Biochemist: A phenylalanine on one of the target's helices meets binder tyrosines at this site. The target is Salinicoccus shikimate kinase: MILVGFMGSGKSTVAKALGERLGLDVMELDAEIYALSGKTIPEIFAEEGEEGFRNYEYRVLSSACENDGIISTGGGIITHDDSYEMIRKTDRKVIFLNATFDSLYERISDDNSRPLASQPREHVKALYDSRIERYRNAADHEVDTACGLEDTVEAILNLTR

The starting binder has 72 residues: GKEELKKEYKKYVKEIPEEEQSKFYELMELFPKFSEEDIKQLIDNLKELTRLYRNGNKKEFYEMIYELFYKV

Computed backbone of the complex, before any changes:
Amino acid sequence: MILVGFMGSGKSTVAKALGERLGLDVMELDAEIYALSGKTIPEIFAEEGEEGFRNYEYRVLSSACENDGIISTGGGIITHDDSYEMIRKTDRKVIFLNATFDSLYERISDDNSRPLASQPREHVKALYDSRIERYRNAADHEVDTACGLEDTVEAILNLTR
Amino acid sequence: GKEELKKEYKKYVKEIPEEEQSKFYELMELFPKFSEEDIKQLIDNLKELTRLYRNGNKKEFYEMIYELFYKV
């Protein structure tokens, strides 16, 4: 199972709950990038640029798809064409976790108590709008997370039986 | 107005590493949707990026780039 969605959609939280219910490992791809590279994401950008980061992301996605488990992806993974095509072609169930932009932005704002920089809301909206089609094209199911964690998990379990 | 802010914004974009400039030029396409205060905030972000880079704070510079464009 692969979870995709914008930042604030609850991918990590839902992945952990699914892993507990299903007895499966959870693979957080951002953590796998650190494990593979020995570098933080900013260090990868400094040394190898965005292309280097997206190549690491592709490599950990490819490796994670070889194991039985729940894969939690970064919000931007579908912006890289090779990763996007891998997610589209997989036999794994792909779940798009969605909410209204207002809900997502509120969650992002609550989680970033000390951001290095602030962004205009309209910039974040433009990123959201630019990604929505790829999330939908990659996913087998779209699940609205407005109903809360337990209802979201139950919906996914019912869809993936 | 926004034309004066656009000129100031472009001035600061030229101060950051060339490989990072294109994403800031792409943001300018959204300026019709941004308020003047939003554009001033983006200029302030570029000033901080320039300061970090000039001071040799490359880790902090790329953390800020990541937060602005890629973390979401």

Structural biologist: That is target Phe45, beside the binder's fourth helix. The binder also covers the target stretch from Leu116 to Ala126, and its tail reaches target Phe6 and Met7. All structures and outcomes here are model predictions, untested by experiment. The baseline is the best binder so far.

Biochemist: Does p.Glu19Arg/p.Leu68Met damage binding?

Structural biologist: It doesn't; predicted binding improves, making this the baseline. Glu19, in the second helix, has no lasting contact, whereas arginine hydrogen-bonds to the backbone of target Phe45 and Ala46, a plausible source of the gain. Met68 stays against target Gln119 but loses leucine's backbone hydrogen bond there and its contact with target Ala117.

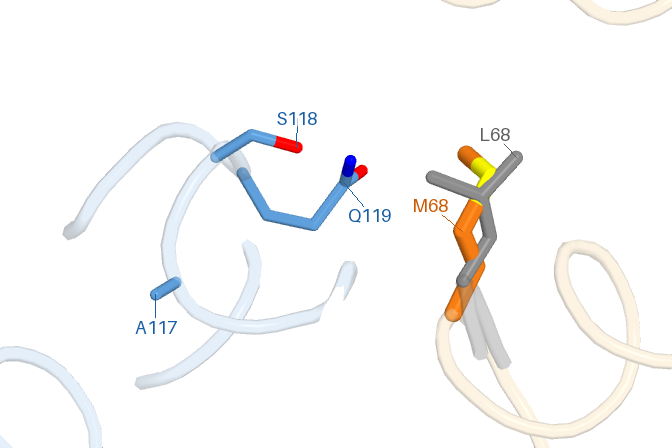
Binder p.Leu68Met near target Ala117, Ser118 and Gln119, with the old side chain gray, the new orange and target residues blue. Here and below, any dashes link polar atoms that lie close in one sampled model; the text counts only contacts that most of the models share.

Biochemist: How does p.Asp38Phe/p.Tyr66His stack up against the baseline?

Structural biologist: Far behind, with no reliable predicted pose. In the baseline, Asp38 rests against target Pro120, and Tyr66 against target Ile41 and Phe45. Smaller, more polar histidine may suit that hydrophobic patch poorly, but either mutation could be responsible.

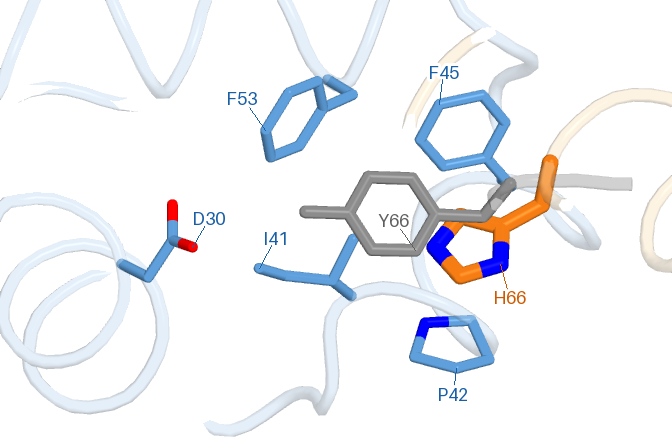
Binder p.Tyr66His near target Ile41, Phe45 and Phe53.

Biochemist: Would p.Arg19Glu/p.Asp38Glu/p.Met68Leu/p.Val72Pro lose grip on the target?

Structural biologist: Yes, its predicted grip loosens. Arg19's hydrogen bonds vanish, a likely cost. Glu38 adds contact with target Glu122, bringing like charges together, while Leu68 still meets target Gln119. Terminal Pro72 gives up target Leu116 but gains a backbone hydrogen bond with target Met7.

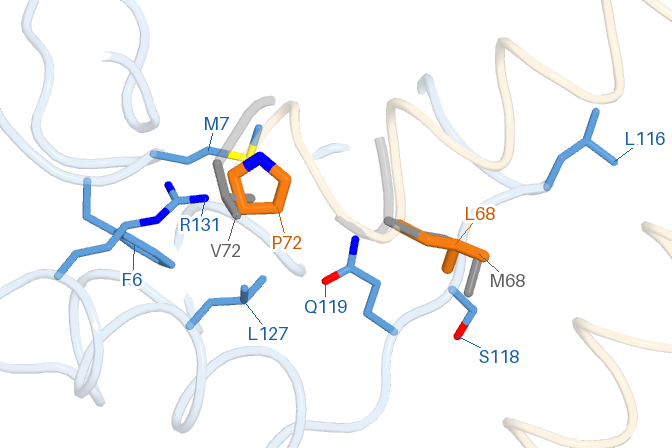
Binder p.Val72Pro and p.Met68Leu near target Met7, Leu116 and Gln119.

Biochemist: Rate p.Asp38Glu/p.Tyr70His: helps, hurts or neutral?

Structural biologist: It hurts, by prediction. Glu38 stays on target Pro120. His70 keeps tyrosine's contacts with target Phe45 and Glu50, even hydrogen-bonding to the latter, while binder Leu30 loses target Ala126. The smaller ring may cover less surface, but the contacts offer no clear explanation.

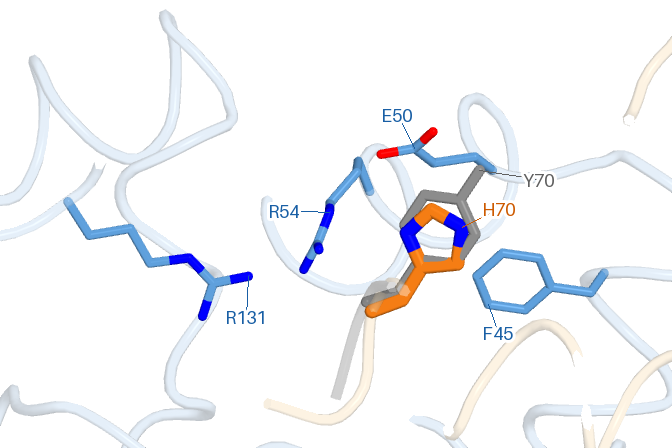
Binder p.Tyr70His near target Phe45 and Glu50.

Biochemist: Does p.Glu63Gln/p.Met64Phe hold the target more firmly?

Structural biologist: Yes, more firmly in the model, and both mutations carry forward. In the fourth helix, Met64 only grazes target Pro115, whereas phenylalanine settles against it; aromatic rings often pair well with proline. Gln63 keeps touching target Pro42 and sheds a negative charge near target Glu43. Either could contribute.

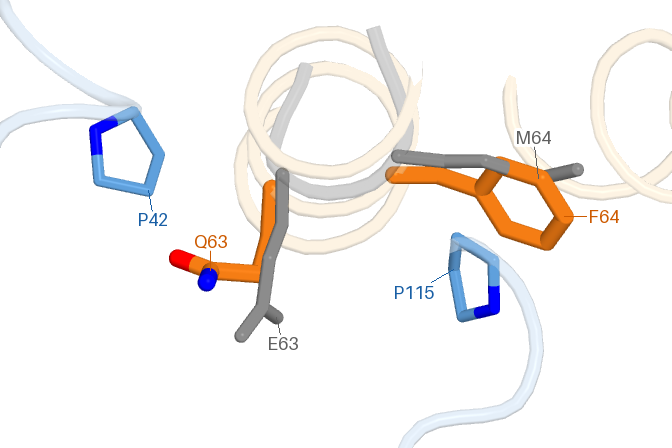
Binder p.Glu63Gln and p.Met64Phe near target Pro42 and Pro115.

Biochemist: Is p.Glu20Phe/p.Phe31Tyr/p.Phe34Met/p.Gln41Lys damaging?

Structural biologist: It is; predicted binding suffers. Phe34, in a loop, spans target Pro120, Glu122 and His123, and methionine loses the histidine, perhaps for want of a broad ring. Positions 20 and 31 make no steady contact either way, and Lys41 still meets target Ser118. Binder Arg19 also loses its bond to target Phe45.

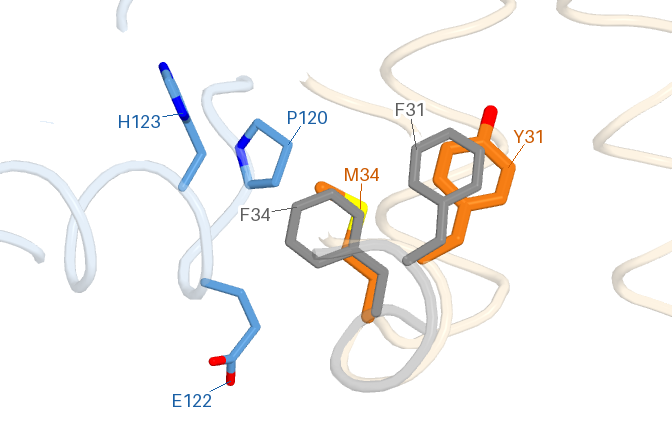
Binder p.Phe34Met and p.Phe31Tyr, with target Pro120, Glu122 and His123.

Biochemist: Where does p.Leu30Asn/p.Asp38Glu stand against the baseline?

Structural biologist: Behind it in predicted binding. Leu30 lies against target His123 and Ala126; polar asparagine holds neither, and binder Phe69 loses that histidine too. Glu38 gains a hydrogen bond to the backbone of target Arg121, apparently too little to offset the lost nonpolar contact.

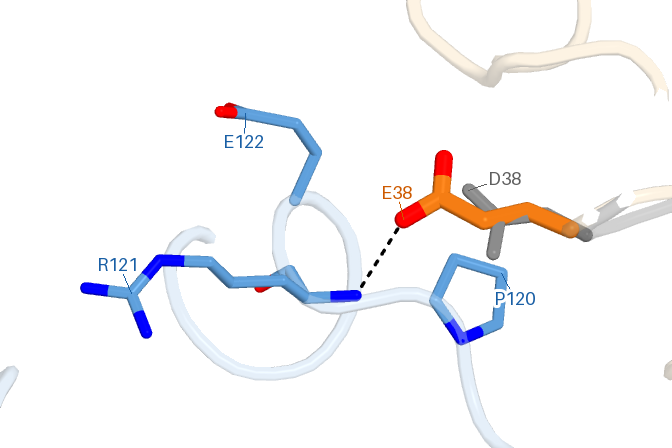
Binder p.Asp38Glu near target Pro120, Arg121 and Glu122.

Biochemist: Would the grip slacken with p.Asp44Phe/p.Glu48Arg/p.Phe64Tyr/p.Phe69Val?

Structural biologist: Yes, it is expected to. Asp44 and Glu48, in the third helix, brush target Arg114; their replacements don't, and lack the complementary charge. Tyr64 keeps target Pro115. Val69 loses target His123 but makes a backbone hydrogen bond to target Arg131. The losses seem to outweigh gains elsewhere, including a salt bridge from binder Lys23 to target Glu50.

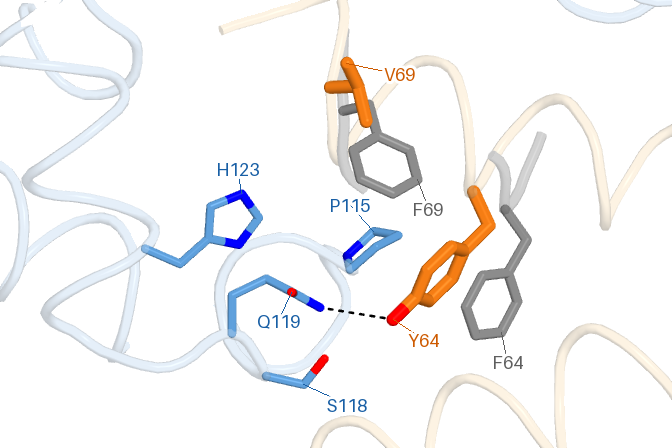
Binder p.Phe64Tyr and p.Phe69Val near target Pro115 and His123.

Biochemist: What is your rating of p.Lys59Arg/p.Tyr62Ile/p.Phe69Tyr/p.Val72Gln?

Structural biologist: It hurts predicted binding badly, leaving no dependable pose. In the baseline, Lys59 skims target Pro42 and Glu43, Tyr62 covers target Pro42, Phe45 and Ala46, and Phe69 meets target His123. Val72 nestles among target Phe6, Met7 and Leu127. Losing Tyr62's ring or putting polar glutamine in that pocket could each be costly.

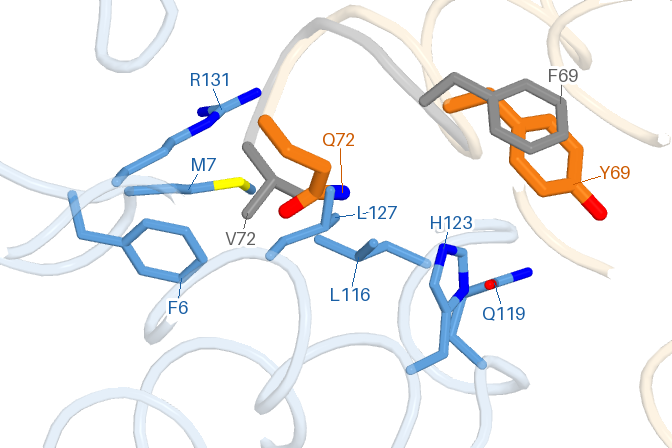
Binder p.Val72Gln and p.Phe69Tyr near target Phe6, Met7, His123 and Leu127.

Biochemist: Is the target held more firmly with p.Asn45Leu/p.Val72Pro?

Structural biologist: No, about as firmly by prediction, so the baseline stands. Leucine gives up Asn45's hydrogen bond to target Ser118 and merely brushes target Gln119. Nonpolar Pro72 keeps valine's contacts and adds target Leu116, while binder Tyr66 gains target Asp30 and Phe53. Gains and losses may cancel.

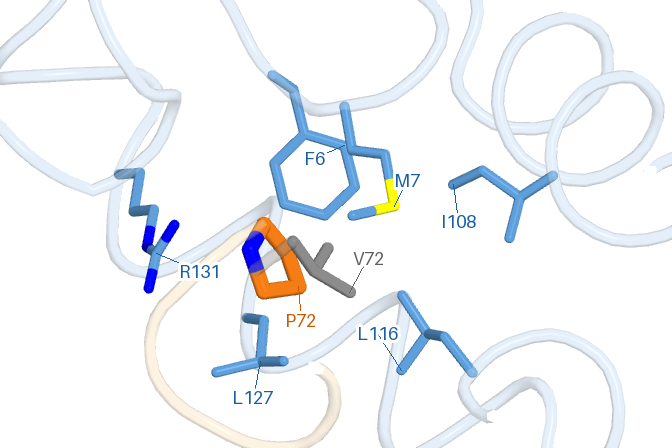
Binder p.Val72Pro near target Phe6, Met7, Leu116 and Leu127.

Biochemist: Assess whether p.Arg19Glu/p.Asp38Glu harms binding.

Structural biologist: It does; predicted binding drops sharply. Glutamate cannot donate Arg19's hydrogen bonds to the backbone of target Phe45 and Ala46, and nearby target glutamates may repel it. Glu38 again bonds to the backbone of target Arg121. I suspect position 19, though every candidate carrying Glu38 also falls behind.

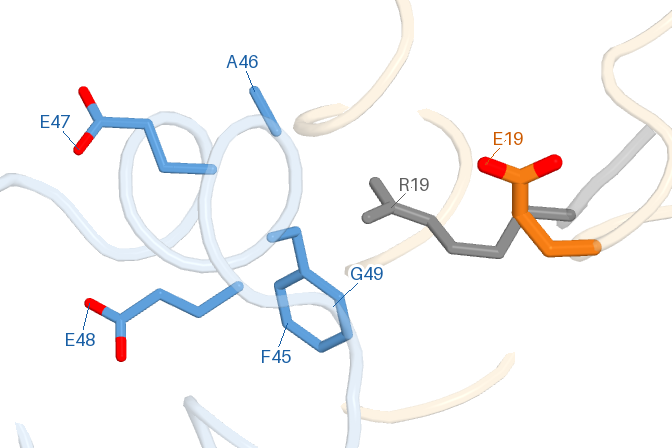
Binder p.Arg19Glu near target Phe45, Ala46, Glu47 and Glu48.

Biochemist: How does p.Gln41Trp/p.Phe69Ser compare with the baseline?

Structural biologist: It falls far behind in the prediction, and the pose shifts. Trp41 adds target Pro120 to glutamine's contact with target Ser118, while Ser69 trades target His123 for target Phe45. Despite some new contacts, binder Tyr70 loses target Phe45 and Glu50, and binder Val72 loses target Met7. Added bulk or the missing ring could drive the shift.

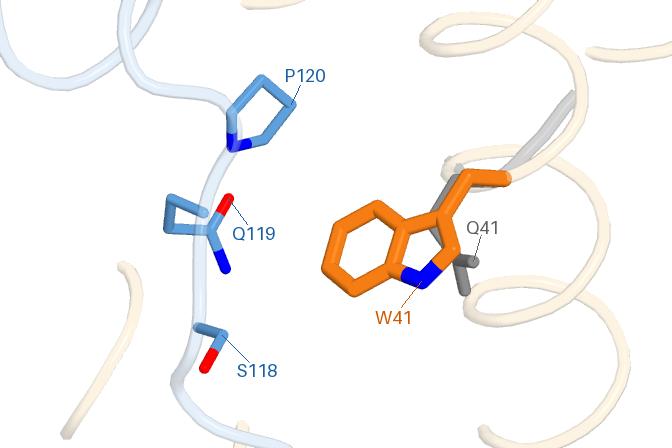
Binder p.Gln41Trp near target Ser118 and Pro120, with the old binder laid onto the new pose.

Biochemist: Would p.Phe34Leu/p.Asn45Arg/p.Lys58Arg/p.Tyr66Trp lose its hold?

Structural biologist: Yes, the modelled hold weakens. Leu34 keeps only target Glu122, and binder Asp38 also leaves target Pro120. Arg45 still hydrogen-bonds to target Ser118, Trp66 keeps target Ile41 and Phe45, and position 58 stays out of contact. Binder Glu67 gains a salt bridge to target Arg114, but losing Phe34's ring may matter more.

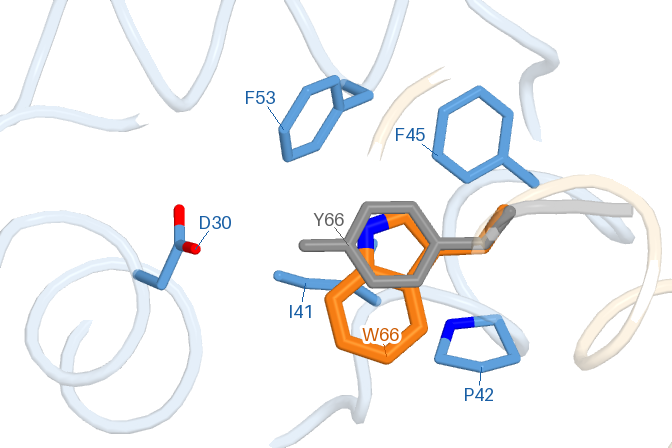
Binder p.Tyr66Trp near target Ile41, Phe45 and Phe53.

Biochemist: Does p.Lys6Leu/p.Glu26Asp/p.Gln41Lys/p.Val72Ile help or hurt?

Structural biologist: It helps predicted binding and becomes the baseline. Ile72 keeps target Phe6, Met7 and Leu127 and reaches target Ile108, Leu116 and Val124, though the backbone bond with target Met7 goes. Fuller occupation of this hydrophobic pocket is the likeliest cause, although it isn't isolated. Positions 6 and 26 make no steady contact, and Lys41 only grazes target Ser118. Binder Tyr66 gains target Asp30 and Phe53.

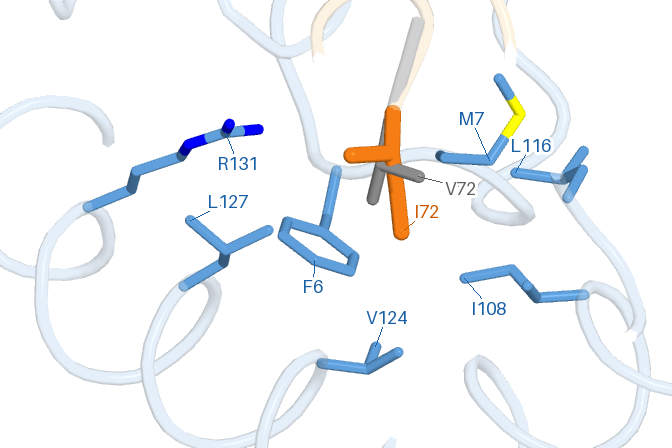
Binder p.Val72Ile near target Phe6, Ile108, Leu116, Val124 and Leu127.

Biochemist: Does p.Lys23Leu/p.Leu30His/p.Lys33Asp/p.Gln63Ser bind more firmly?

Structural biologist: No, much less firmly in the model. His30 scarcely reaches target His123, which leucine covers. Asp33 largely withdraws from target Glu122, plausibly through charge repulsion, and Leu23 loses lysine's faint contact with target Glu50. Ser63 keeps target Pro42. Hydrogen bonds to target Ser113 and Arg114 also disappear.

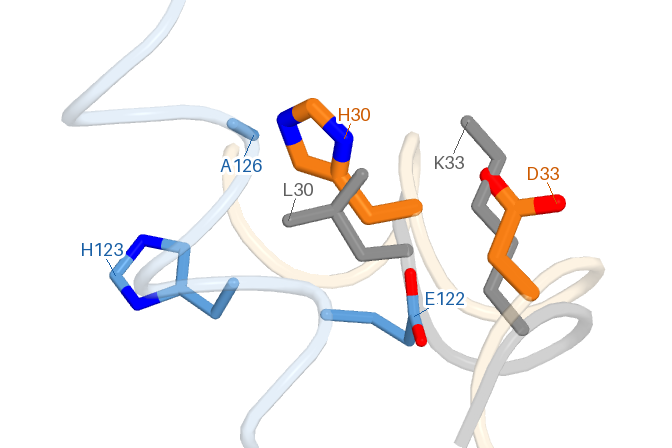
Binder p.Leu30His and p.Lys33Asp near target Glu122, His123 and Ala126.

Biochemist: Does binding suffer with p.Asn45Leu/p.Phe64Ile?

Structural biologist: It does, severely, by prediction. Leu45 touches target Leu116 but cannot make asparagine's hydrogen bonds to target Arg114 and Ser118. Ile64 loses target Pro115, and binder Asp44 and Glu67 lose their bonds to that loop region. An earlier candidate tolerates Leu45, which points toward the lost ring, but Asn45 lacks the Arg114 bond in that earlier baseline.

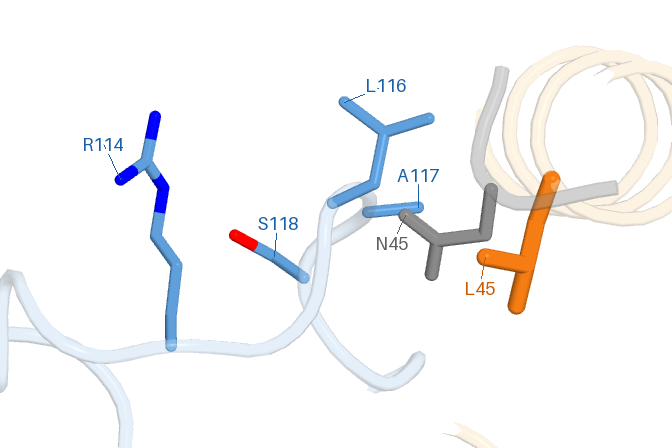
Binder p.Asn45Leu near target Arg114, Leu116 and Ser118.

Biochemist: Which binder comes out best?

Structural biologist: The one carrying p.Lys6Leu/p.Glu19Arg/p.Glu26Asp/p.Gln41Lys/p.Glu63Gln/p.Met64Phe/p.Leu68Met/p.Val72Ile. It is predicted to bind far better than the start, with a confidently modelled interface: GKEELLKEYKKYVKEIPEREQSKFYDLMELFPKFSEEDIKKLIDNLKELTRLYRNGNKKEFYQFIYEMFYKI

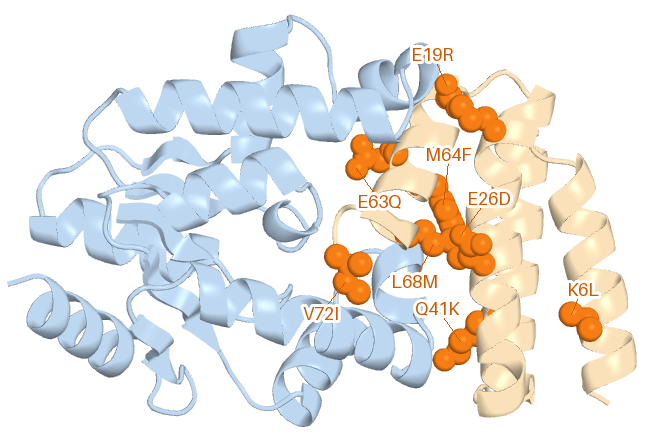
The whole final complex, with the target pale blue, the binder pale orange and side chains that differ from the start as orange spheres.

Biochemist: What does this target want from a binder?

Structural biologist: The predictions favor aromatic rings on its nonpolar patches: binder Tyr62, Tyr66 and Tyr70 around target Phe45, binder Phe64 on target Pro115, and binder Phe34 with Leu30 against target His123. They favor a hydrophobic residue at binder position 72, isoleucine in the best design, filling the pocket by target Phe6 and Leu127.

Polar partners complete the interface: binder Arg19 for the backbone of target Phe45 and Ala46, binder Asn45 for target Arg114 and Ser118, and binder lysines 33 and 59 beside target glutamates.

They argue against acids at binder positions 19 and 33, glutamate at 38, polar residues at 30 and 72, and shrinking the interface rings, including Phe69. Because the mutations come in groups, each single-position preference remains an inference.